A tyrosine on one strand of the target, a head-to-tail stopper from Microbacteriaceae, lies against the CDR3 loop of the starting nanobody. To one side are the aromatic rings of a helix, and to the other a phenylalanine and a partly charged loop. All structures and binding outcomes described here are computed, and none has been measured in an experiment.

Target sequence: MRLPDYFTPHTVEIRPLKSGGGMGGGYGQPRTVRAWVVDEQQTVATAVDSETLSSGTVSIEIDEVVPLGSLVTVWKGRPRQREAAVISVETFDHERLPSYQTLYLK

Starting nanobody: ELQLVESGGGLVQAGGSLTVSCAASGFTFRNDISHWSRQAPGKERELVATIFSDGTTHYADTVKGRFTISRDNAKNTLYLQMNSLKPEDTAMYYCARMNMIRPSDMYWGQGTQVTVSG

A model of the two together, with the target as the first chain:
Amino acid sequence: MRLPDYFTPHTVEIRPLKSGGGMGGGYGQPRTVRAWVVDEQQTVATAVDSETLSSGTVSIEIDEVVPLGSLVTVWKGRPRQREAAVISVETFDHERLPSYQTLYLK
Amino acid sequence: ELQLVESGGGLVQAGGSLTVSCAASGFTFRNDISHWSRQAPGKERELVATIFSDGTTHYADTVKGRFTISRDNAKNTLYLQMNSLKPEDTAMYYCARMNMIRPSDMYWGQGTQVTVSG
């Protein structure tokens, strides 16, 4: 089941991290994605650290492709605007319930 | 153990009313979304009513004005009051409670059957 529009009342801007290989990385074209943004600190595990503090979360459609390290701008045009890297992703994929993913921001 | 159990389904006459409930045990939520969905045989599942942690609600157009979602935090119970029932409301009704911050904190029930004869 797709995530209903009213579950995602916010928008974010995502600059996806390119796979750079030996050429180094960079970021792709920014895109605007509907989201549910929460500025709540949590401890998450990453590939390099079992306990990393996340500054907040961004929940979006499961089919959005967001590589780890991608840059996400939240609250664009508002006093709380900030940009942070995606340090972890958690997925909920279900046949009968709304599917989504949660991006944990640095 | 964490569980959601729907109850209150049954057979009801067209134009009648019915309340289904969804009892939860063993959880604490932050930033949750609770909803009722339904599925009739041969049809896709429809999201019927949603209630957010701040009390904001949303309804499918097919039930707007007839159905009311509510919750009782003291009883850990989600409700769907269904009024002016129609035969097309016949379906299995499912509840879910979601923590969109942490997808691993998802809970959903097995469903309760509502049959509207008319």

Residues are numbered sequentially along each chain, without an antibody numbering scheme. The tyrosine is target Y100, which the binder meets with M98, M100, P103 and M106. The binder's CDR2 covers target Y6 and F7 on the helix, while its framework residues R45 and W108 reach the target loop around R96. Each trial alters the baseline, the best design so far, and is compared with it.

Trial 1, D32Y+T50R, is a large predicted loss. In the baseline, binder D32 only grazes target W36, whereas T50 rests against target Y6 and F7. The variant cannot be placed reliably on the target. A long, charged arginine may fit poorly against those rings, but its effect cannot be separated from that of the new tyrosine.

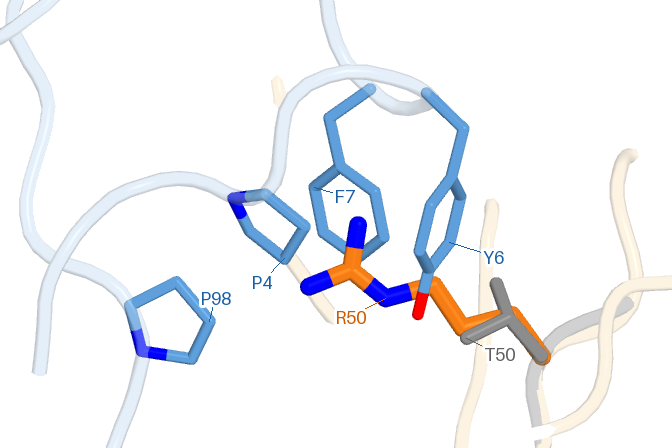
T50R is overlaid on the baseline pose, with the old side chain gray, the new one orange, and target P4, Y6, F7 and P98 blue. These views use one predicted model apiece and draw its polar contacts as dashes; the discussion ignores those that don't recur across predictions.

In trial 2, T50S+S104N ranks far worse. Serine removes a methyl group from the binder residue facing target Y6 and F7, and asparagine replaces a serine that hydrogen-bonds to target E90. Either modest change could disturb a close fit, but no dependable complex emerges to show which.

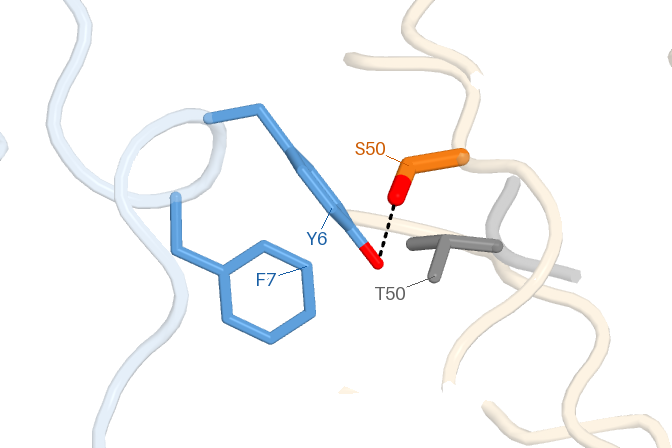
T50S is shown beside target Y6 and F7.

The calculation disfavors trial 3, N31S+F52M. Binder position 31 gives up a faint contact with target E40, and methionine at 52 keeps target Y6 but no longer reaches F7. Lost aromatic packing is a plausible cause, although neither change is tested alone.

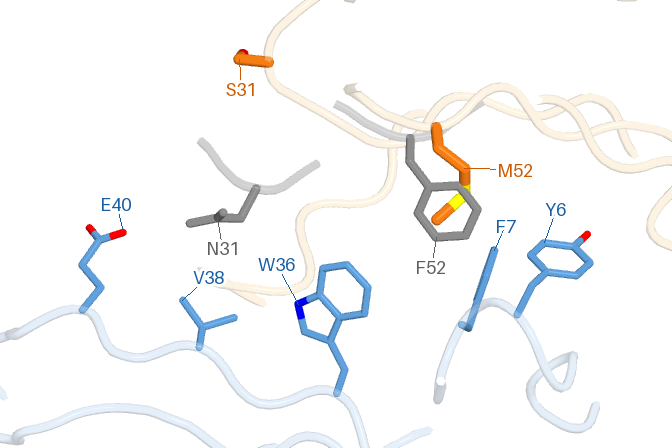
N31S and F52M appear with target Y6, F7, W36, V38 and E40.

Trial 4, M98I+M106N, brings a predicted gain and becomes the baseline. Binder I98 stays against target Y100 while releasing F7. Binder N106 still lies on target F92 and exchanges methionine's packing on Y100 for a hydrogen bond, a natural role for an amide beside a tyrosine hydroxyl. Elsewhere, binder R45 gains a hydrogen bond to the backbone of target R96. The credit belongs to the pair of changes.

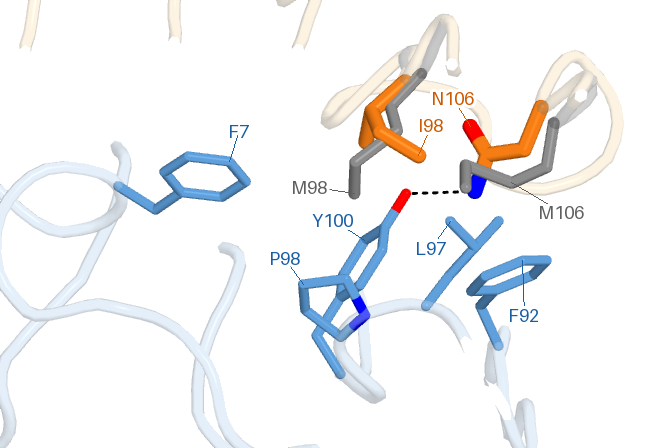
M98I and M106N are drawn among target F7, F92, L97, P98 and Y100.

N99Y, in trial 5, ranks better and is carried forward. The asparagine's backbone hydrogen bond to target Y100 disappears, and the new tyrosine only brushes target E40 and Y100, so its own contacts do not explain the gain. Binder I101 now packs against target Q42, which may reflect a small adjustment of CDR3.

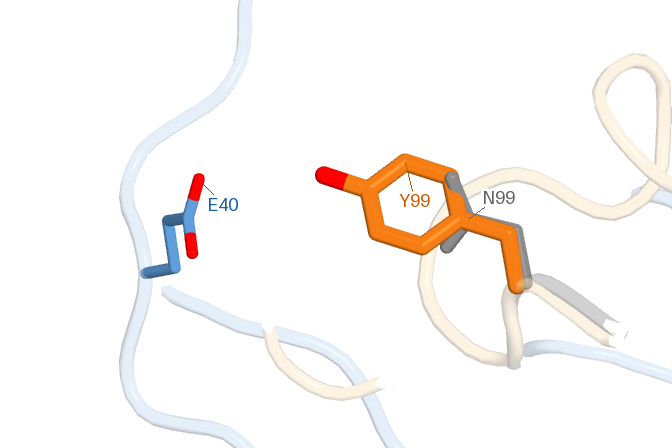
N99Y is shown with target E40.

Trial 6, R102I, is strongly disfavored by the calculation. The binder's arginine hydrogen-bonds to target Q42 and the backbone of T43. An isoleucine side chain can do neither, which probably matters, although the variant's position is too uncertain to inspect.

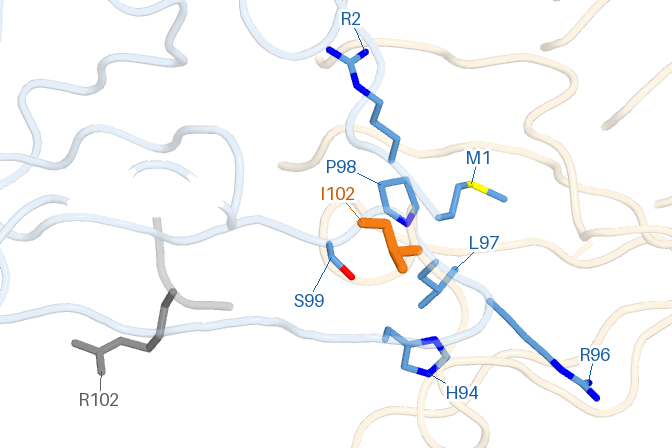
R102I is overlaid on the baseline pose, with target M1, R2, H94, R96 and L97 among the residues drawn.

With H35P+N106H, trial 7 gives a predicted loss. Histidine at binder position 106 retains the contact with target F92 and the hydrogen bond to Y100, and adds packing on that tyrosine. Proline at 35 loses light contacts with target F7, L97 and P98. Binder S104 also loses a hydrogen bond to target E90, and binder W108 leaves target F92. The proline may strain its strand, or the histidine may displace its neighbors.

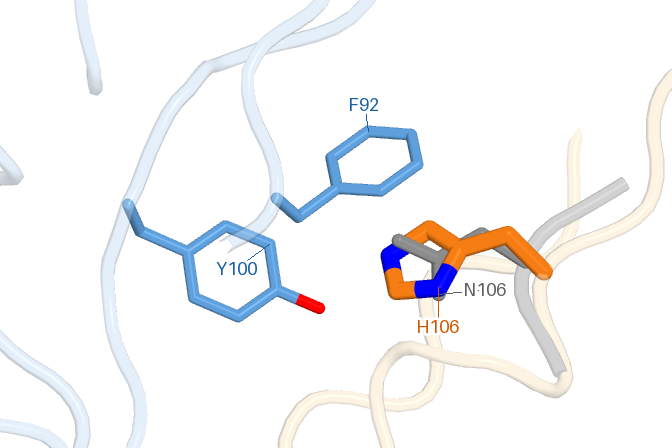
N106H appears beside target F92 and Y100.

Trial 8, P103N, ranks far worse. The binder's proline sits against target E90, Y100 and T102. Asparagine forms hydrogen bonds with target E90, T91 and Y100, but the packing on Y100 and T102 goes, and binder I101 parts from target Q42. The new polar contacts apparently cannot replace a ring that both fills the site and restrains the loop.

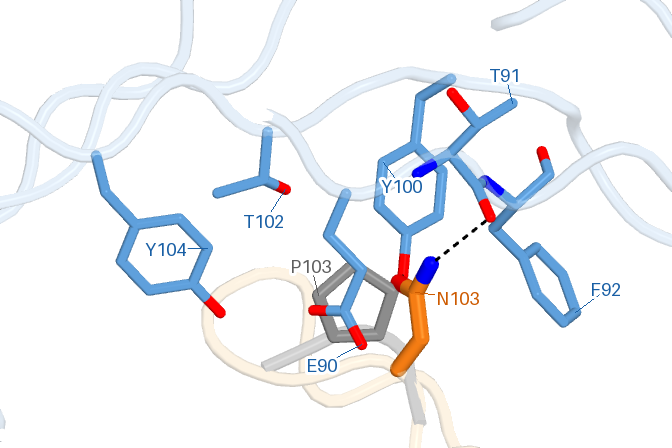
P103N is drawn among target E90, T91, F92, Y100, T102 and Y104.

In trial 9, N106P produces a large predicted loss. Proline lacks the amide with which binder N106 can hydrogen-bond to target Y100, and it restricts the backbone next to target F92. Both are possible causes, since the variant has no well-defined binding geometry.

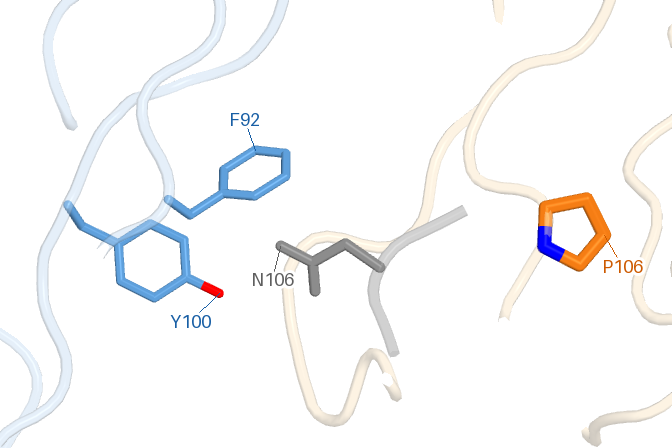
N106P is overlaid on the baseline pose near target F92 and Y100.

The calculation strongly disfavors H58V, the change in trial 10. Binder H58 lies against target Y6, and a short, branched valine may be unable to reach that ring. With no trustworthy model of the variant complex, this remains an inference.

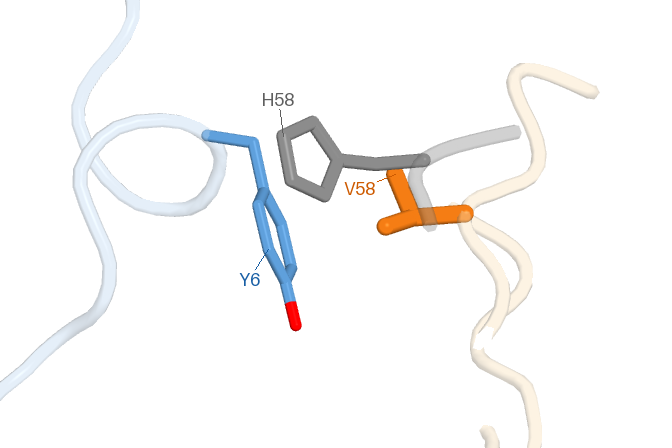
H58V is shown with target Y6.

Trial 11, A96L, ranks far worse. The binder's alanine touches target L97, and the leucine variant finds no convincing placement. Although both side chains are hydrophobic, the branched shape of leucine may be awkward at the base of CDR3.

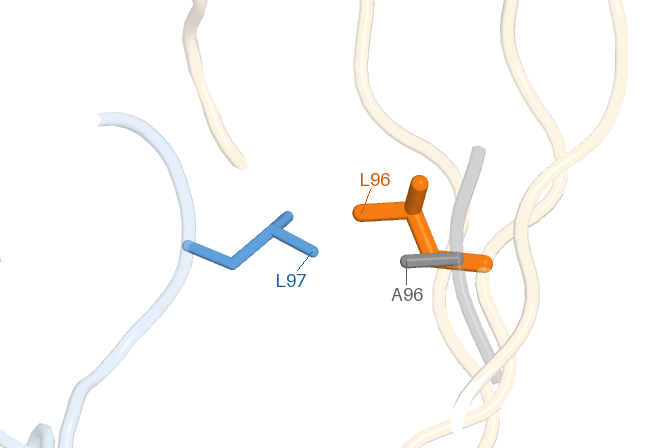
A96L appears beside target L97.

I101P is favored by the calculation in trial 12 and joins the baseline. Proline gives up isoleucine's packing on target E40 and Q42 but keeps V38 and T57, along with the backbone hydrogen bonds to Q42 and Y104. Farther off, binder R45 engages target E95 and its close approach of like charge to target R96 disappears, while binder R30 loses a salt bridge to target E40. Proline may hold CDR3 in a shape that suits the target's strands.

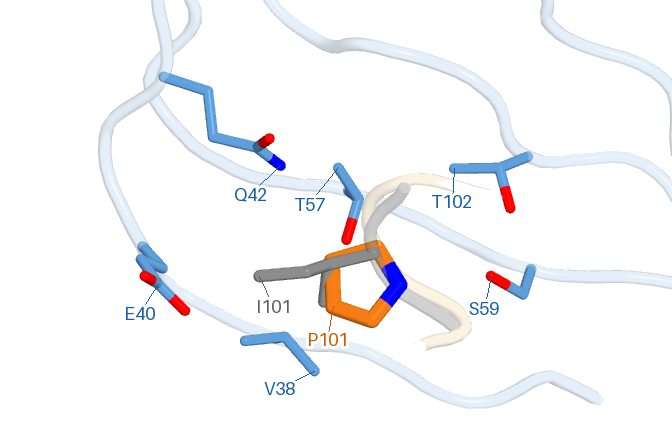
I101P is drawn among target V38, E40, Q42, T57, S59 and T102.

Trial 13, T50A+N106P, is a large predicted loss. Alanine cannot supply the hydrogen bond that binder T50 now makes to target Y6, and proline again removes the amide facing target Y100. The variant's contacts cannot be assigned with confidence. Because N106P alone ranks far worse in trial 9, this result says little about T50A.

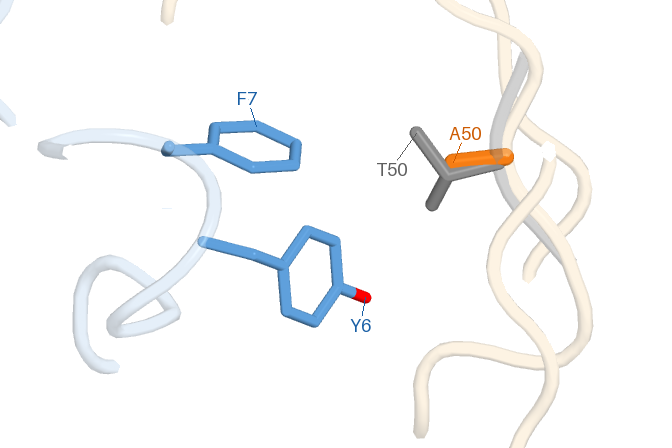
T50A is overlaid on the baseline pose beside target Y6 and F7.

In trial 14, M100K ranks far worse. The binder's methionine nestles among target L3, W36, S59 and Y100, with backbone hydrogen bonds to S59 and T102. Lysine merely skims W36 and Y100. The likely reason is the cost of burying a charge in a largely nonpolar pocket.

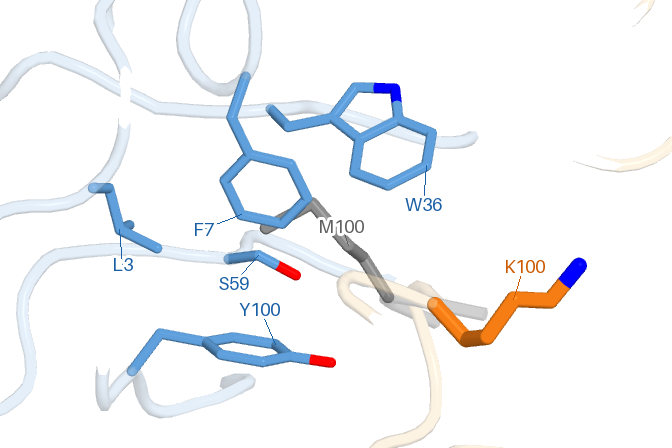
M100K is shown with target L3, F7, W36, S59 and Y100.

P101W+P103R, in trial 15, is heavily disfavored by the calculation. Bulky side chains replace the binder prolines that fit against target V38 and T57 and against target E90, Y100 and T102. No reliable arrangement of the complex results. Crowding and a looser loop could both contribute, at either position.

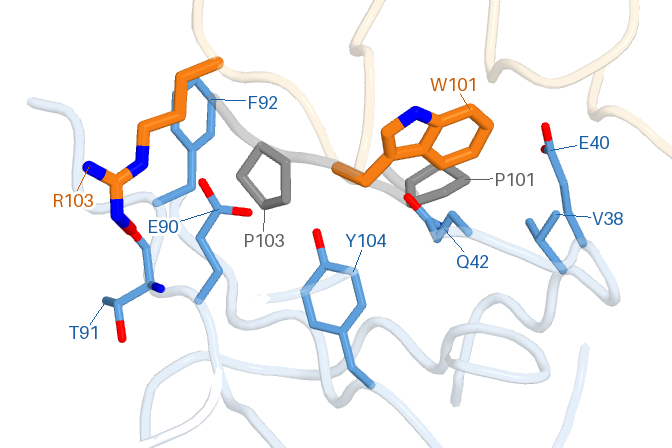
P101W and P103R appear with target V38, E40, Q42, E90, T91, F92 and Y104.

Trial 16, P103Y, gives a predicted loss. Tyrosine lies on target E90 and F92 but abandons Y100 and T102, and binder R45 leaves target E95 and again nears the positive charge of R96. The penalty is milder than that of asparagine against its own baseline, perhaps because an aromatic ring makes up for some of proline's packing.

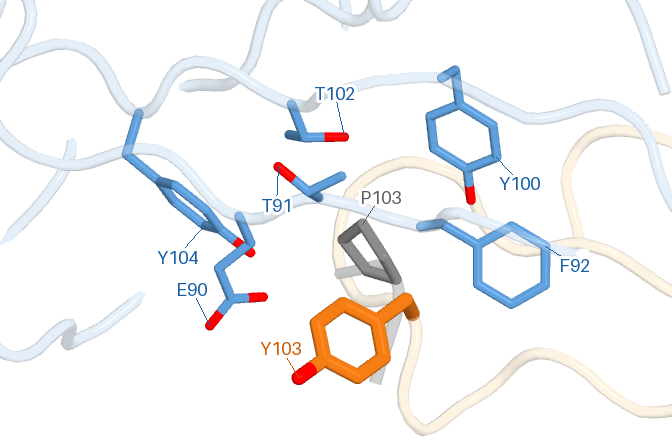
P103Y is drawn among target E90, T91, F92, Y100, T102 and Y104.

In trial 17, A96Y ranks worse. Tyrosine preserves the contact with target L97, but binder L47 comes away from target P4. This larger residue costs less than leucine does in trial 11, so volume alone cannot explain the preference for alanine.

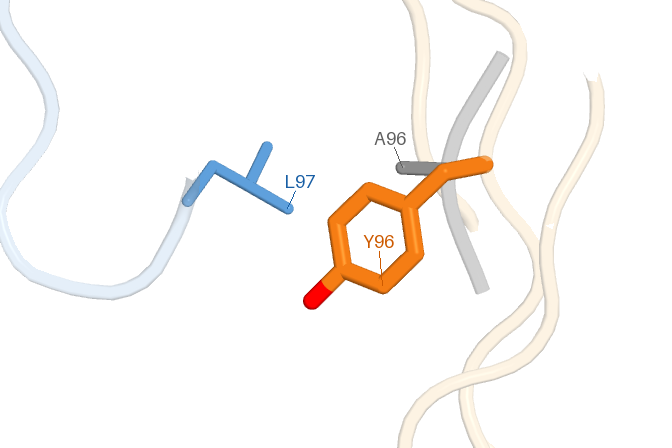
A96Y is shown beside target L97.

The best design overall is the baseline from trial 12. It carries M98I+N99Y+I101P+M106N and ranks far better than the start. Its interface is predicted with confidence and includes a hydrogen bond from binder Y99 to target E40.

Final nanobody: ELQLVESGGGLVQAGGSLTVSCAASGFTFRNDISHWSRQAPGKERELVATIFSDGTTHYADTVKGRFTISRDNAKNTLYLQMNSLKPEDTAMYYCARIYMPRPSDNYWGQGTQVTVSG

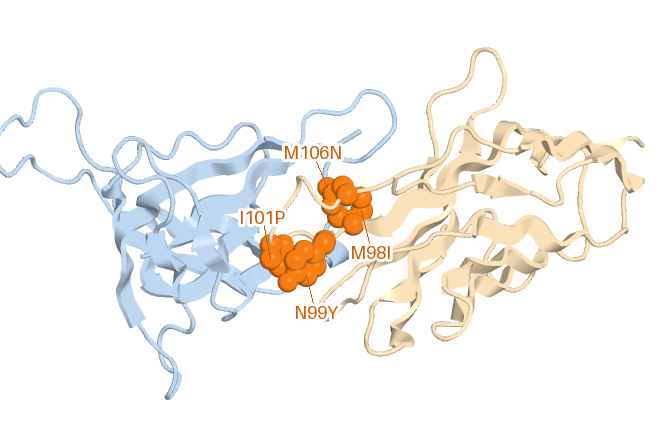
The whole final complex shows the target in pale blue and the binder in pale orange, with side chains that differ from the start as orange spheres.

Against this target, the predictions favor an interface carried by CDR3. Binder position 100 suits a nonpolar methionine, set among target L3, W36 and Y100. Prolines are preferred at binder positions 101 and 103, with an arginine between them to hydrogen-bond to target Q42. Isoleucine at 98 and asparagine at 106 are favored together around target Y100, as is tyrosine at 99 near target E40, while alanine remains the best residue tried at 96. On the target helix, the predictions support keeping binder H58 and, less certainly, T50 and F52, which are changed only in pairs. The same caution applies to binder S104 beside target E90. The binder changes to avoid are a lysine's charge at 100, aliphatic replacements such as valine at 58 or isoleucine at 102, leucine or tyrosine at 96, proline at 106, and loss of the proline at 103.